User: Which surface of the target, an ORF6C domain-containing protein from Lysinibacillus, does this antibody Fv cover?

Target: MPVLQQGECRRLRTAIGARIYQLTTIKGAQGPLYKALYSALKERYHVDSYSSIHPKDLQDAIRFVESWKG

Starting Fv: VH: QVQLKESGPGLVAPSQSLSITCTVSGFSLTSNDVHWVRQPPGKGLEWLGVIYILGNPLYNSALMSRLSINRDNSKSQVFLKLNSLQTDDTAIYYCAREPVDKDVDFDYWGQGTLVTVSA VL: DIQMTQSPASLSASVGETVTITCRASENIRNFLAWYQHKQGKSPQLLVYNANNLAEGVPSRFSGSGSGTQFSLKINSLQPEDFGSYYCQHDDSLEITFGGGTKLEIK

In silico complex, binder last:
């Protein structure tokens, strides 16, 4: 089963980081938000790691992250 | 002709702040992440943090209370600031590039700049 | 936080020998592991990415292997320019961690 390659994982992590930074710039508040967003990704795509998302879902995952509210 | 070059203060007293500038050429900060890594004398490499292509930083959690990373895209510069220096912050400090469009890690590094924290 | 345990810490070998350096991750990191060479007075240089892909310009006597939690860097037929320090690094999480390093010295 195909999964995200290193560069694709990097692109998704970039989107995650940018979204968390939009939600808050307070360093102490970012940790819980990262944890919640990674969990939301795993639940949405039924995977045990964000890196196991199918490559065909990468753009959907990025859009999900970009609109994620916390 | 990808290049990164660190410029730092050399010698700094404890409790003061360290500021290092990484000047880059041959690539854009909007398509490449820039990482900061240090090596204390006689020790290994320690990752400090990154500034991503969208301008948001991420820090080593052990240092994040003292550390900030910023950039100026128009000057092709990335800045590292480390507050409340102690002698064990003595290290060679590097900046390194990670392209976002390739499956490589830190493919280009600066030459490094030695910072000594001494009373 | 993913921790990287690298061994041995120090290794002596002669030109022409084959050596292997190992790296162990505290969690499954798939193949998201890089190897760097770091010679004193120089910048680190990327050798291997994705556990087994040689970086551009790296001689074929270097090879990486492993996946999951166990990884190796093999250097066949050591040359004088290969002596220095070697570091593994994971790239499977937000924070980056390097192994403790291996100093490869001439015997």
């Amino acid at each position: 089963m195909p999964v995200l390659q290193q560069g694709e994982c990097r692109r998704l992590r970039t989107a995650i980081g940018a979204r968390i930074y939009q939600l808050t710039t307070i360093k102490g508040a970012q940790g819980p938000l990262y944890k919640a967003l990674y969990s939301a990704l795993k639940e949405r795509y039924h995977v045990d790691s964000y890196s196991s998302i199918h490559p065909k879902d990468l753009q959907d995952a990025i859009r999900f992250v970009e609109s994620w509210k916390g | 002709q990808v290049q990164l070059k660190e410029s730092g203060p050399g010698l700094v007293a404890p409790s003061q702040s360290l500021s290092i500038t990484c000047t880059v050429s041959g690539f854009s900060l909007t398509s490449n992440d820039v990482h900061w890594v240090r090596q204390p004398p006689g020790k290994g490499l320690e990752w400090l943090g990154v500034i991503y292509i969208l301008g948001n930083p991420l820090y080593n959690s052990a240092l994040m209370s003292r550390l900030s990373i910023n950039r100026d895209n128009s000057k092709s510069q990335v800045f590292l600031k480390l507050n409340s220096l102690q002698t064990d912050d003595t290290a060679i400090y590097y900046c390194a590039r990670e392209p976002v469009d390739k499956d490589v890690d830190f493919d280009y590094w600066g030459q490094g700049t030695l910072v000594t924290v001494s009373a | 936080d993913i921790q990287m345990t690298q061994s041995p810490a120090s290794l002596s070998a002669s030109v022409g020998e084959t050596v292997t350096i190992t790296c162990r991750a505290s969690e499954n990191i798939r193949n998201f592991l890089a190897w760097y060479q770091h010679k004193q007075g120089k910048s680190p240089q990327l050798l291997v990415y994705n556990a087994n892909n040689l970086a551009e310009g790296v001689p074929s006597r270097f090879s990486g292997s492993g996946s999951g939690t166990q990884f190796s860097l093999k250097i066949n037929s050591l040359q004088p320019e290969d002596f220095g320090s070697y570091y593994c690094q994971h790239d499977d999480s937000l924070e980056i961690t390097f192994g403790g390093g291996t100093k490869l010295e001439i015997k």

Advisor: A mostly helical face bearing Gln6, Arg10, Arg13, Thr14, Tyr21 and Tyr34, plus the loop around Ser51. Binder residues are marked VH or VL, and unmarked ones belong to the target. Numbering is sequential along each chain. However plausible, all structures and binding effects here are computed, not measured.

User: How would VH Ile53→Thr, Asn56→Leu and Leu58→Tyr together change engagement?

Advisor: They greatly weaken predicted engagement. The original CDR-H2 residues rest against Thr14, Ala18, Tyr21 and Tyr34, with VH Asn56 hydrogen-bonding to the Gly17 backbone. The variant has no reliable pose, and no single swap can be blamed.

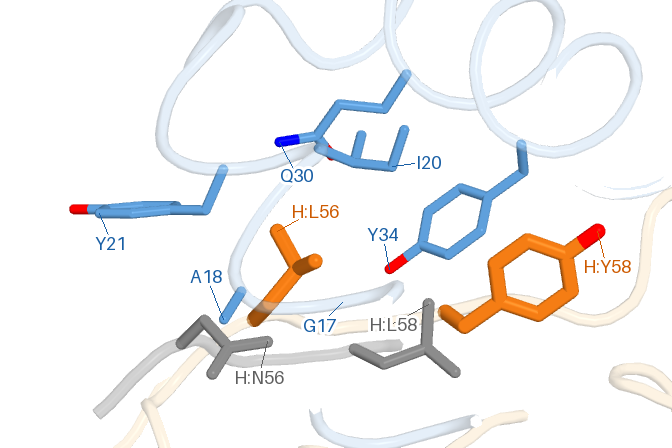
VH Asn56→Leu and Leu58→Tyr near Gly17, Tyr21 and Tyr34, with old side chains gray, new ones orange and target residues blue. Here and below, any dashes link polar atoms that lie close in one sampled model; a bond that most other predictions lack is treated as absent in the text.

User: After VH Leu58→Pro alone, how well does it bind?

Advisor: Less well, by prediction. Leucine leans on Tyr34, whereas the proline variant cannot be placed with confidence. Proline may shorten that reach or distort the backbone.

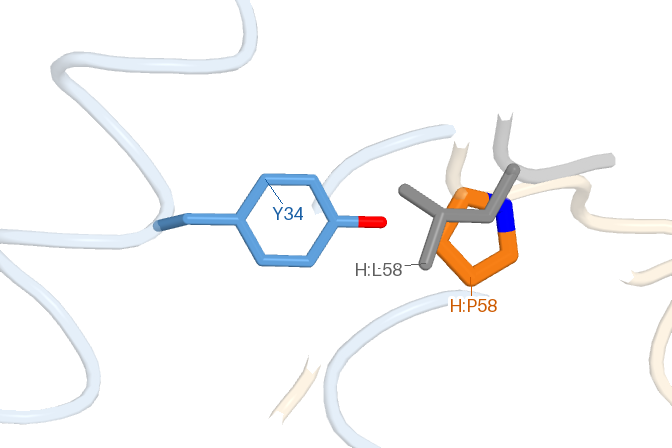
VH Leu58→Pro beside Tyr34.

User: Would VL Asp92→Glu bind less well than the running best?

Advisor: No, it is predicted to bind better. In CDR-L3, aspartate only grazes Arg13, Tyr50 and Ser51. Glutamate hydrogen-bonds to Ser51 and, through its backbone, to Tyr50, while VL Leu94 meets Arg13. That closer fit apparently outweighs lost contacts with Thr14 and Gln6. The swap is kept.

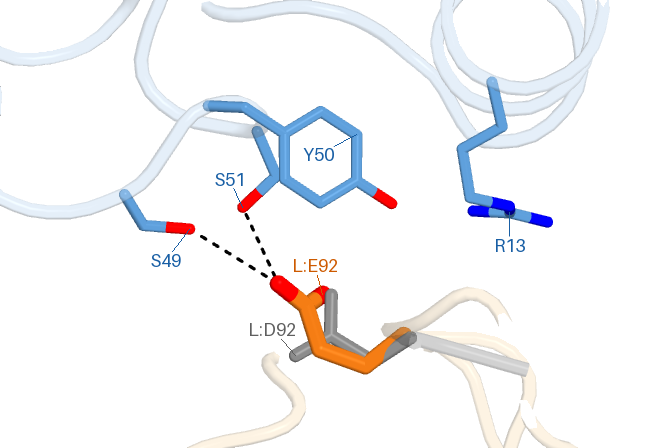
VL Asp92→Glu near Arg13, Tyr50 and Ser51.

User: How would VH Glu98→Arg change engagement?

Advisor: It strengthens modelled engagement and is carried forward. This CDR-H3 position still lies against Arg10, but trades a salt bridge for a positive charge near Arg10 and Arg13. VH Asp103 gains a backbone hydrogen bond to Arg10, yet the contacts don't really explain the improvement.

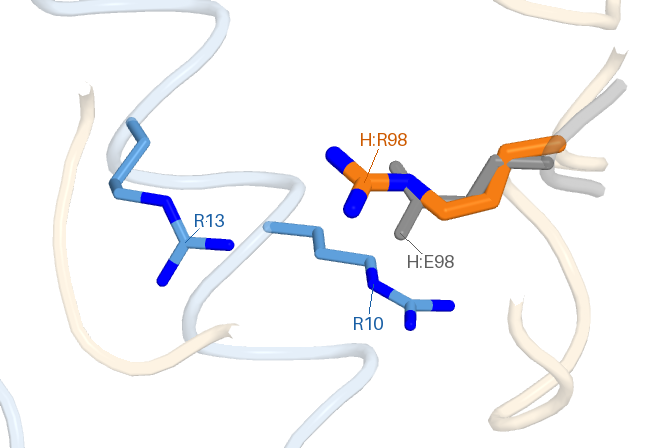
VH Glu98→Arg near Arg10 and Arg13.

User: After VL Phe32→Glu, how well does it bind?

Advisor: Probably far less well, according to the prediction. The CDR-L1 ring covers Gln5, Gln6 and Cys9, and with glutamate no dependable pose emerges. A charged group likely substitutes poorly for that flat, nonpolar surface.

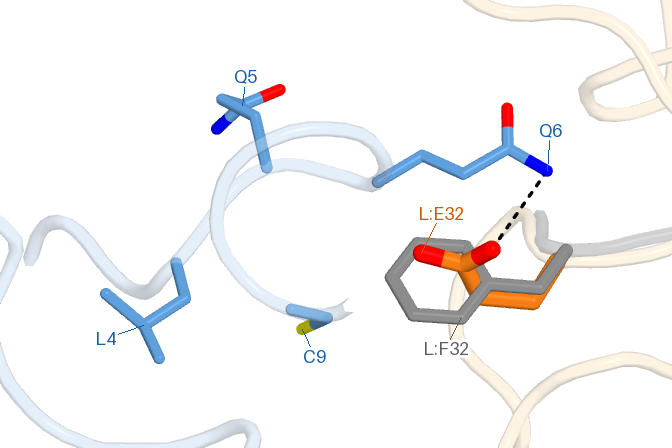
VL Phe32→Glu near Gln5, Gln6 and Cys9.

User: Would VH Asp105→Glu bind less well than the running best?

Advisor: Yes, it is expected to. Glutamate preserves the CDR-H3 salt bridge to Arg10 and adds a hydrogen bond to Gln6, but VL Glu92 loses its bond to Ser51. The extra length may nudge the interface out of position.

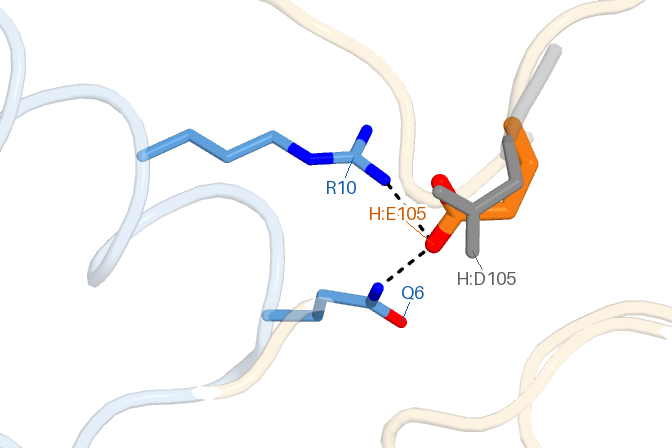
VH Asp105→Glu near Gln6 and Arg10.

User: What does VH Tyr52→Gln do to engagement?

Advisor: It strengthens it in the prediction and joins the running best. In CDR-H2, tyrosine brushes Thr14, and glutamine brushes Thr14 and Gly17. VH Leu54 loses contact with Thr14 and VL Leu94 with Tyr38, so the contacts leave the gain unexplained.

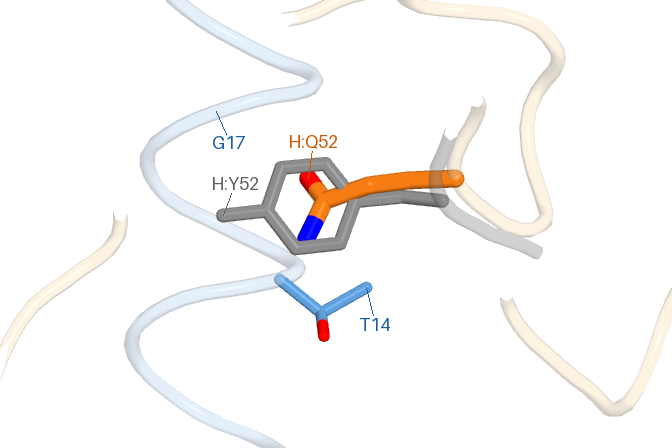
VH Tyr52→Gln near Thr14 and Gly17.

User: How well does it bind after VL Phe32→Tyr?

Advisor: Less well, as modelled. Tyrosine keeps the ring's contacts and hydrogen-bonds to the Leu4 backbone. However, VL Arg30 gives up its bonds to the Leu4 and Ser51 backbones for others to Ser51 and Ser52. The hydroxyl may displace a better-placed neighbour.

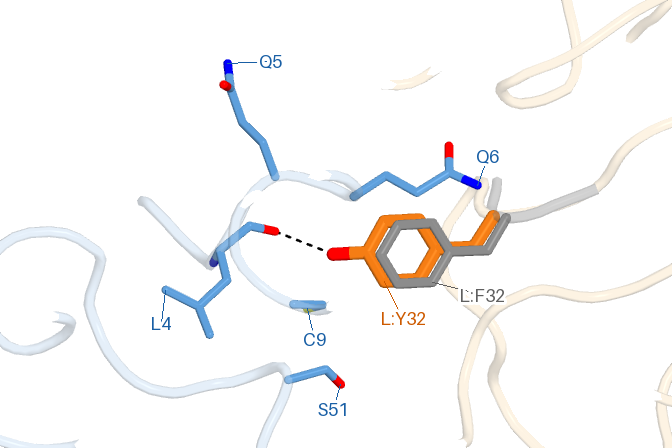
VL Phe32→Tyr near Leu4, Gln6 and Ser51.

User: Would VH Pro57→His, VH Asp103→Val and VL Phe32→Ile together bind less well?

Advisor: Yes, predicted binding is far worse. The original residues meet Tyr21, Gly7 and Arg10, and the patch around Gln6, respectively. The variant yields no trustworthy pose, and this step cannot separate the swaps' effects.

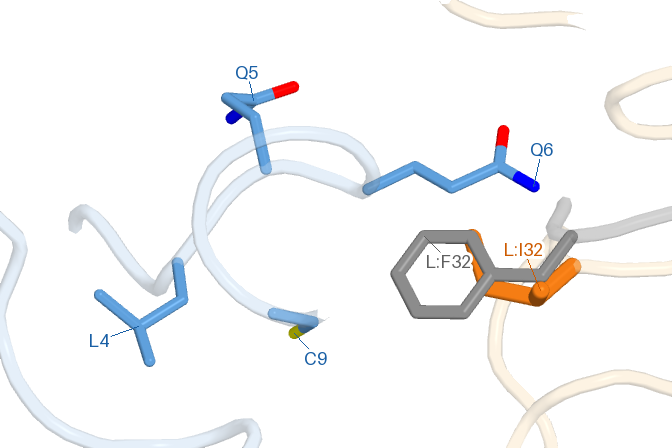
VL Phe32→Ile near Gln5, Gln6 and Cys9.

User: How would VH Lys102→Glu change engagement?

Advisor: It leaves computed engagement about the same and is not kept. Either residue bonds to Arg10 through its CDR-H3 backbone, which may be why reversing the charge matters little.

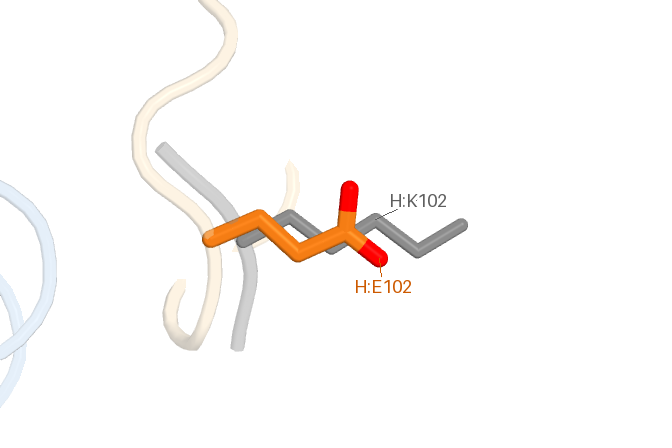
VH Lys102→Glu, with no target residue close enough to be drawn.

User: After VH Pro57→Leu, how well does it bind?

Advisor: Much less well, the prediction suggests. Leucine still meets Tyr21, and VH Asn56 gains contact with Gly17, so the contacts don't account for the drop. Proline's rigidity may hold CDR-H2 in shape.

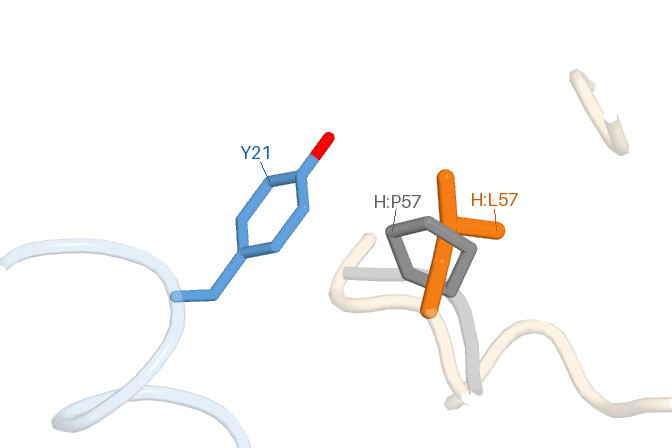
VH Pro57→Leu beside Tyr21.

User: Would VL Glu92→Lys bind less well than the running best?

Advisor: Yes, far less well in the model. The backbone bond to Tyr50 survives, but hydrogen bonds to Leu4, Arg10 and Arg13 disappear elsewhere, despite some new packing. A positive charge near Arg13 may unsettle the region.

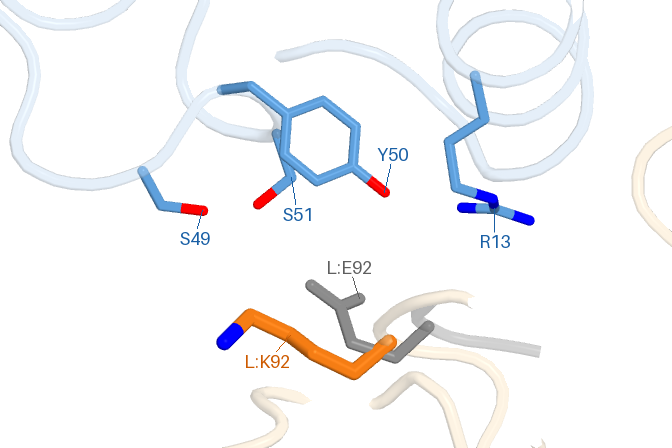
VL Glu92→Lys near Arg13, Tyr50 and Ser51.

User: How would VH Asp105→Ser change engagement?

Advisor: Predicted engagement is essentially unchanged, so aspartate stays. Serine only skims Gln6 and Arg10, forfeiting the salt bridge, while VL Glu92 gains a backbone bond to Arg13. That bridge appears dispensable.

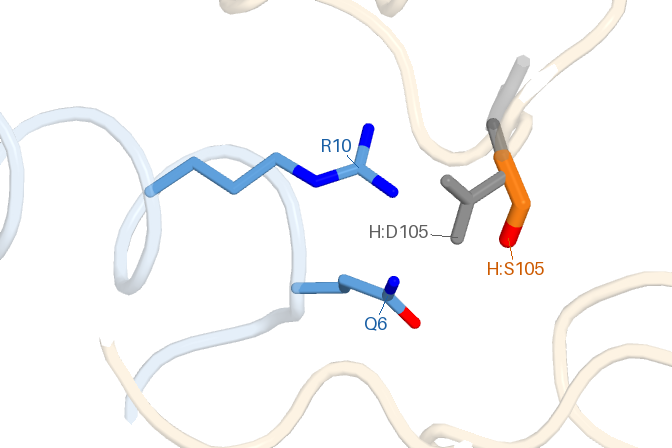
VH Asp105→Ser near Gln6 and Arg10.

User: How well does it bind with VL Glu92→Trp?

Advisor: About as well, by prediction, and glutamate remains. Tryptophan keeps the backbone bond to Tyr50 and lies against Ser51, while VL Asn50 regains a hydrogen bond to Gln6. The position seems to accept bulk and need no negative charge.

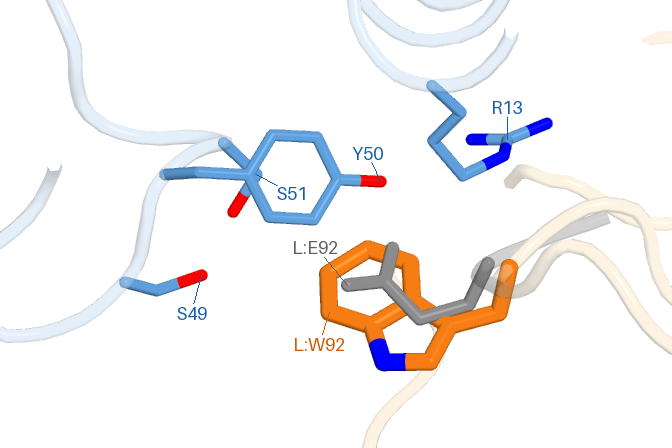
VL Glu92→Trp near Arg13, Tyr50 and Ser51.

User: Would VH Asn56→Pro bind less well than the running best?

Advisor: Yes, it is expected to bind far less well. Asparagine sits against Ala18 and Tyr21. Proline instead meets Gly17, Tyr21 and Gln30, and VH Pro57 loses Tyr21. Consecutive prolines may bend the loop unfavorably.

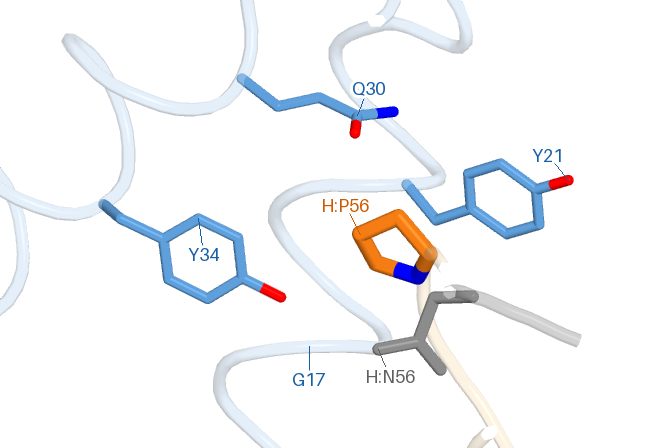
VH Asn56→Pro near Gly17, Tyr21 and Gln30, with the old binder laid onto the new pose.

User: How would VH Asp105→Phe change engagement?

Advisor: It weakens modelled engagement. The ring rests on Gln6 and the salt bridge goes. VH Asp103 and VH Val104 lose backbone bonds to Arg10, though VH Val100 gains one. Since serine is tolerated and glutamate also does worse, size is a likelier problem than charge.

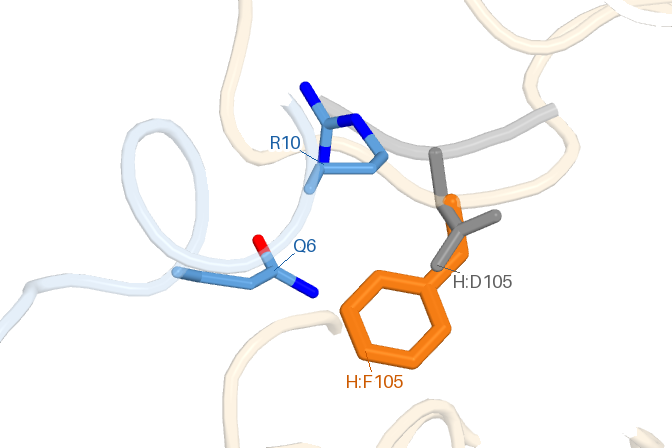
VH Asp105→Phe near Gln6 and Arg10.

User: After VH Lys102→Glu, VH Asp103→Ser and VL Glu95→Leu together, how well does it bind?

Advisor: Better, by prediction, and all are kept. Both VH positions retain their backbone bonds to Arg10, while VH Ser103 trades aspartate's bond to the Gly7 backbone for contact with Gln6. VH Val100 settles against Arg10 and Arg11, and VH Leu54 regains Thr14. Neither residue at VL 95 steadily touches the target. VH Lys102→Glu alone changes little, but the gain cannot be assigned to any one swap.

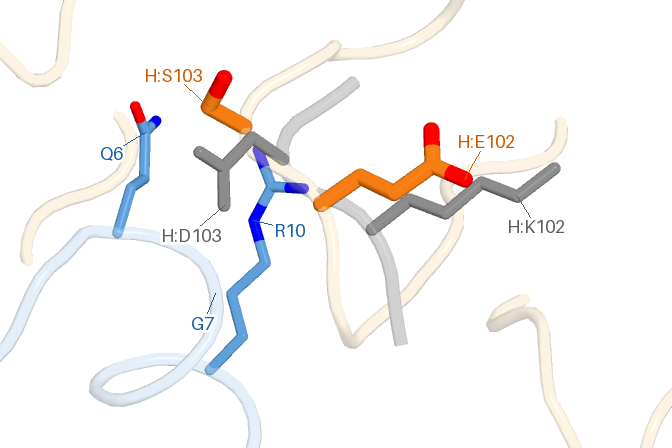
VH Asp103→Ser and Lys102→Glu, shown with Gln6, Gly7 and Arg10.

User: Which design is best overall, and what does this target want?

Advisor: The best carries VH Tyr52→Gln, Glu98→Arg, Lys102→Glu and Asp103→Ser with VL Asp92→Glu and Glu95→Leu. It is predicted to bind far better than the start, with a confidently modelled interface.

Its sequence: VH: QVQLKESGPGLVAPSQSLSITCTVSGFSLTSNDVHWVRQPPGKGLEWLGVIQILGNPLYNSALMSRLSINRDNSKSQVFLKLNSLQTDDTAIYYCARRPVDESVDFDYWGQGTLVTVSA VL: DIQMTQSPASLSASVGETVTITCRASENIRNFLAWYQHKQGKSPQLLVYNANNLAEGVPSRFSGSGSGTQFSLKINSLQPEDFGSYYCQHDESLLITFGGGTKLEIK

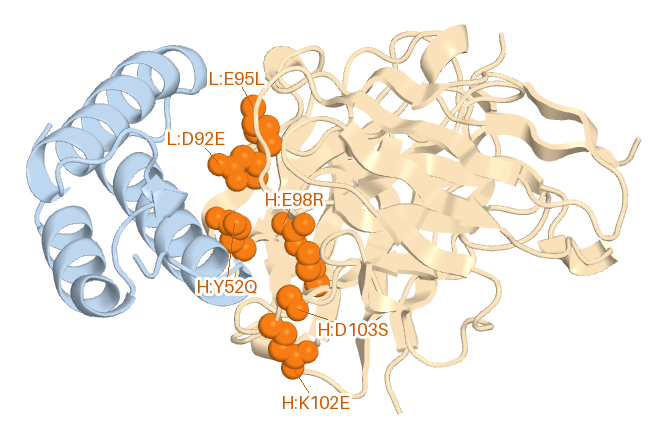
The whole final complex, with the target pale blue, the binder pale orange and side chains that differ from the start as orange spheres.

The predictions favor a CDR-H3 that wraps Arg10 in backbone hydrogen bonds, with VL Asp91 bridging to Arg10 and Arg13. More acid is not automatically better: arginine beats glutamate at VH 98, and VH 105 prefers something small, aspartate or serine, over glutamate or phenylalanine.

On the light chain, they favor phenylalanine at VL 32 over Gln6 and Cys9, rather than tyrosine or glutamate. VL 92 does best with glutamate or tryptophan beside Tyr50 and Ser51, and lysine is to be avoided there.

Along CDR-H2, they favor glutamine at VH 52 and keeping VH Asn56, Pro57 and Leu58 against Ala18, Tyr21 and Tyr34. Adding proline at VH 56 or 58, or replacing it with leucine at VH 57, lowers predicted binding.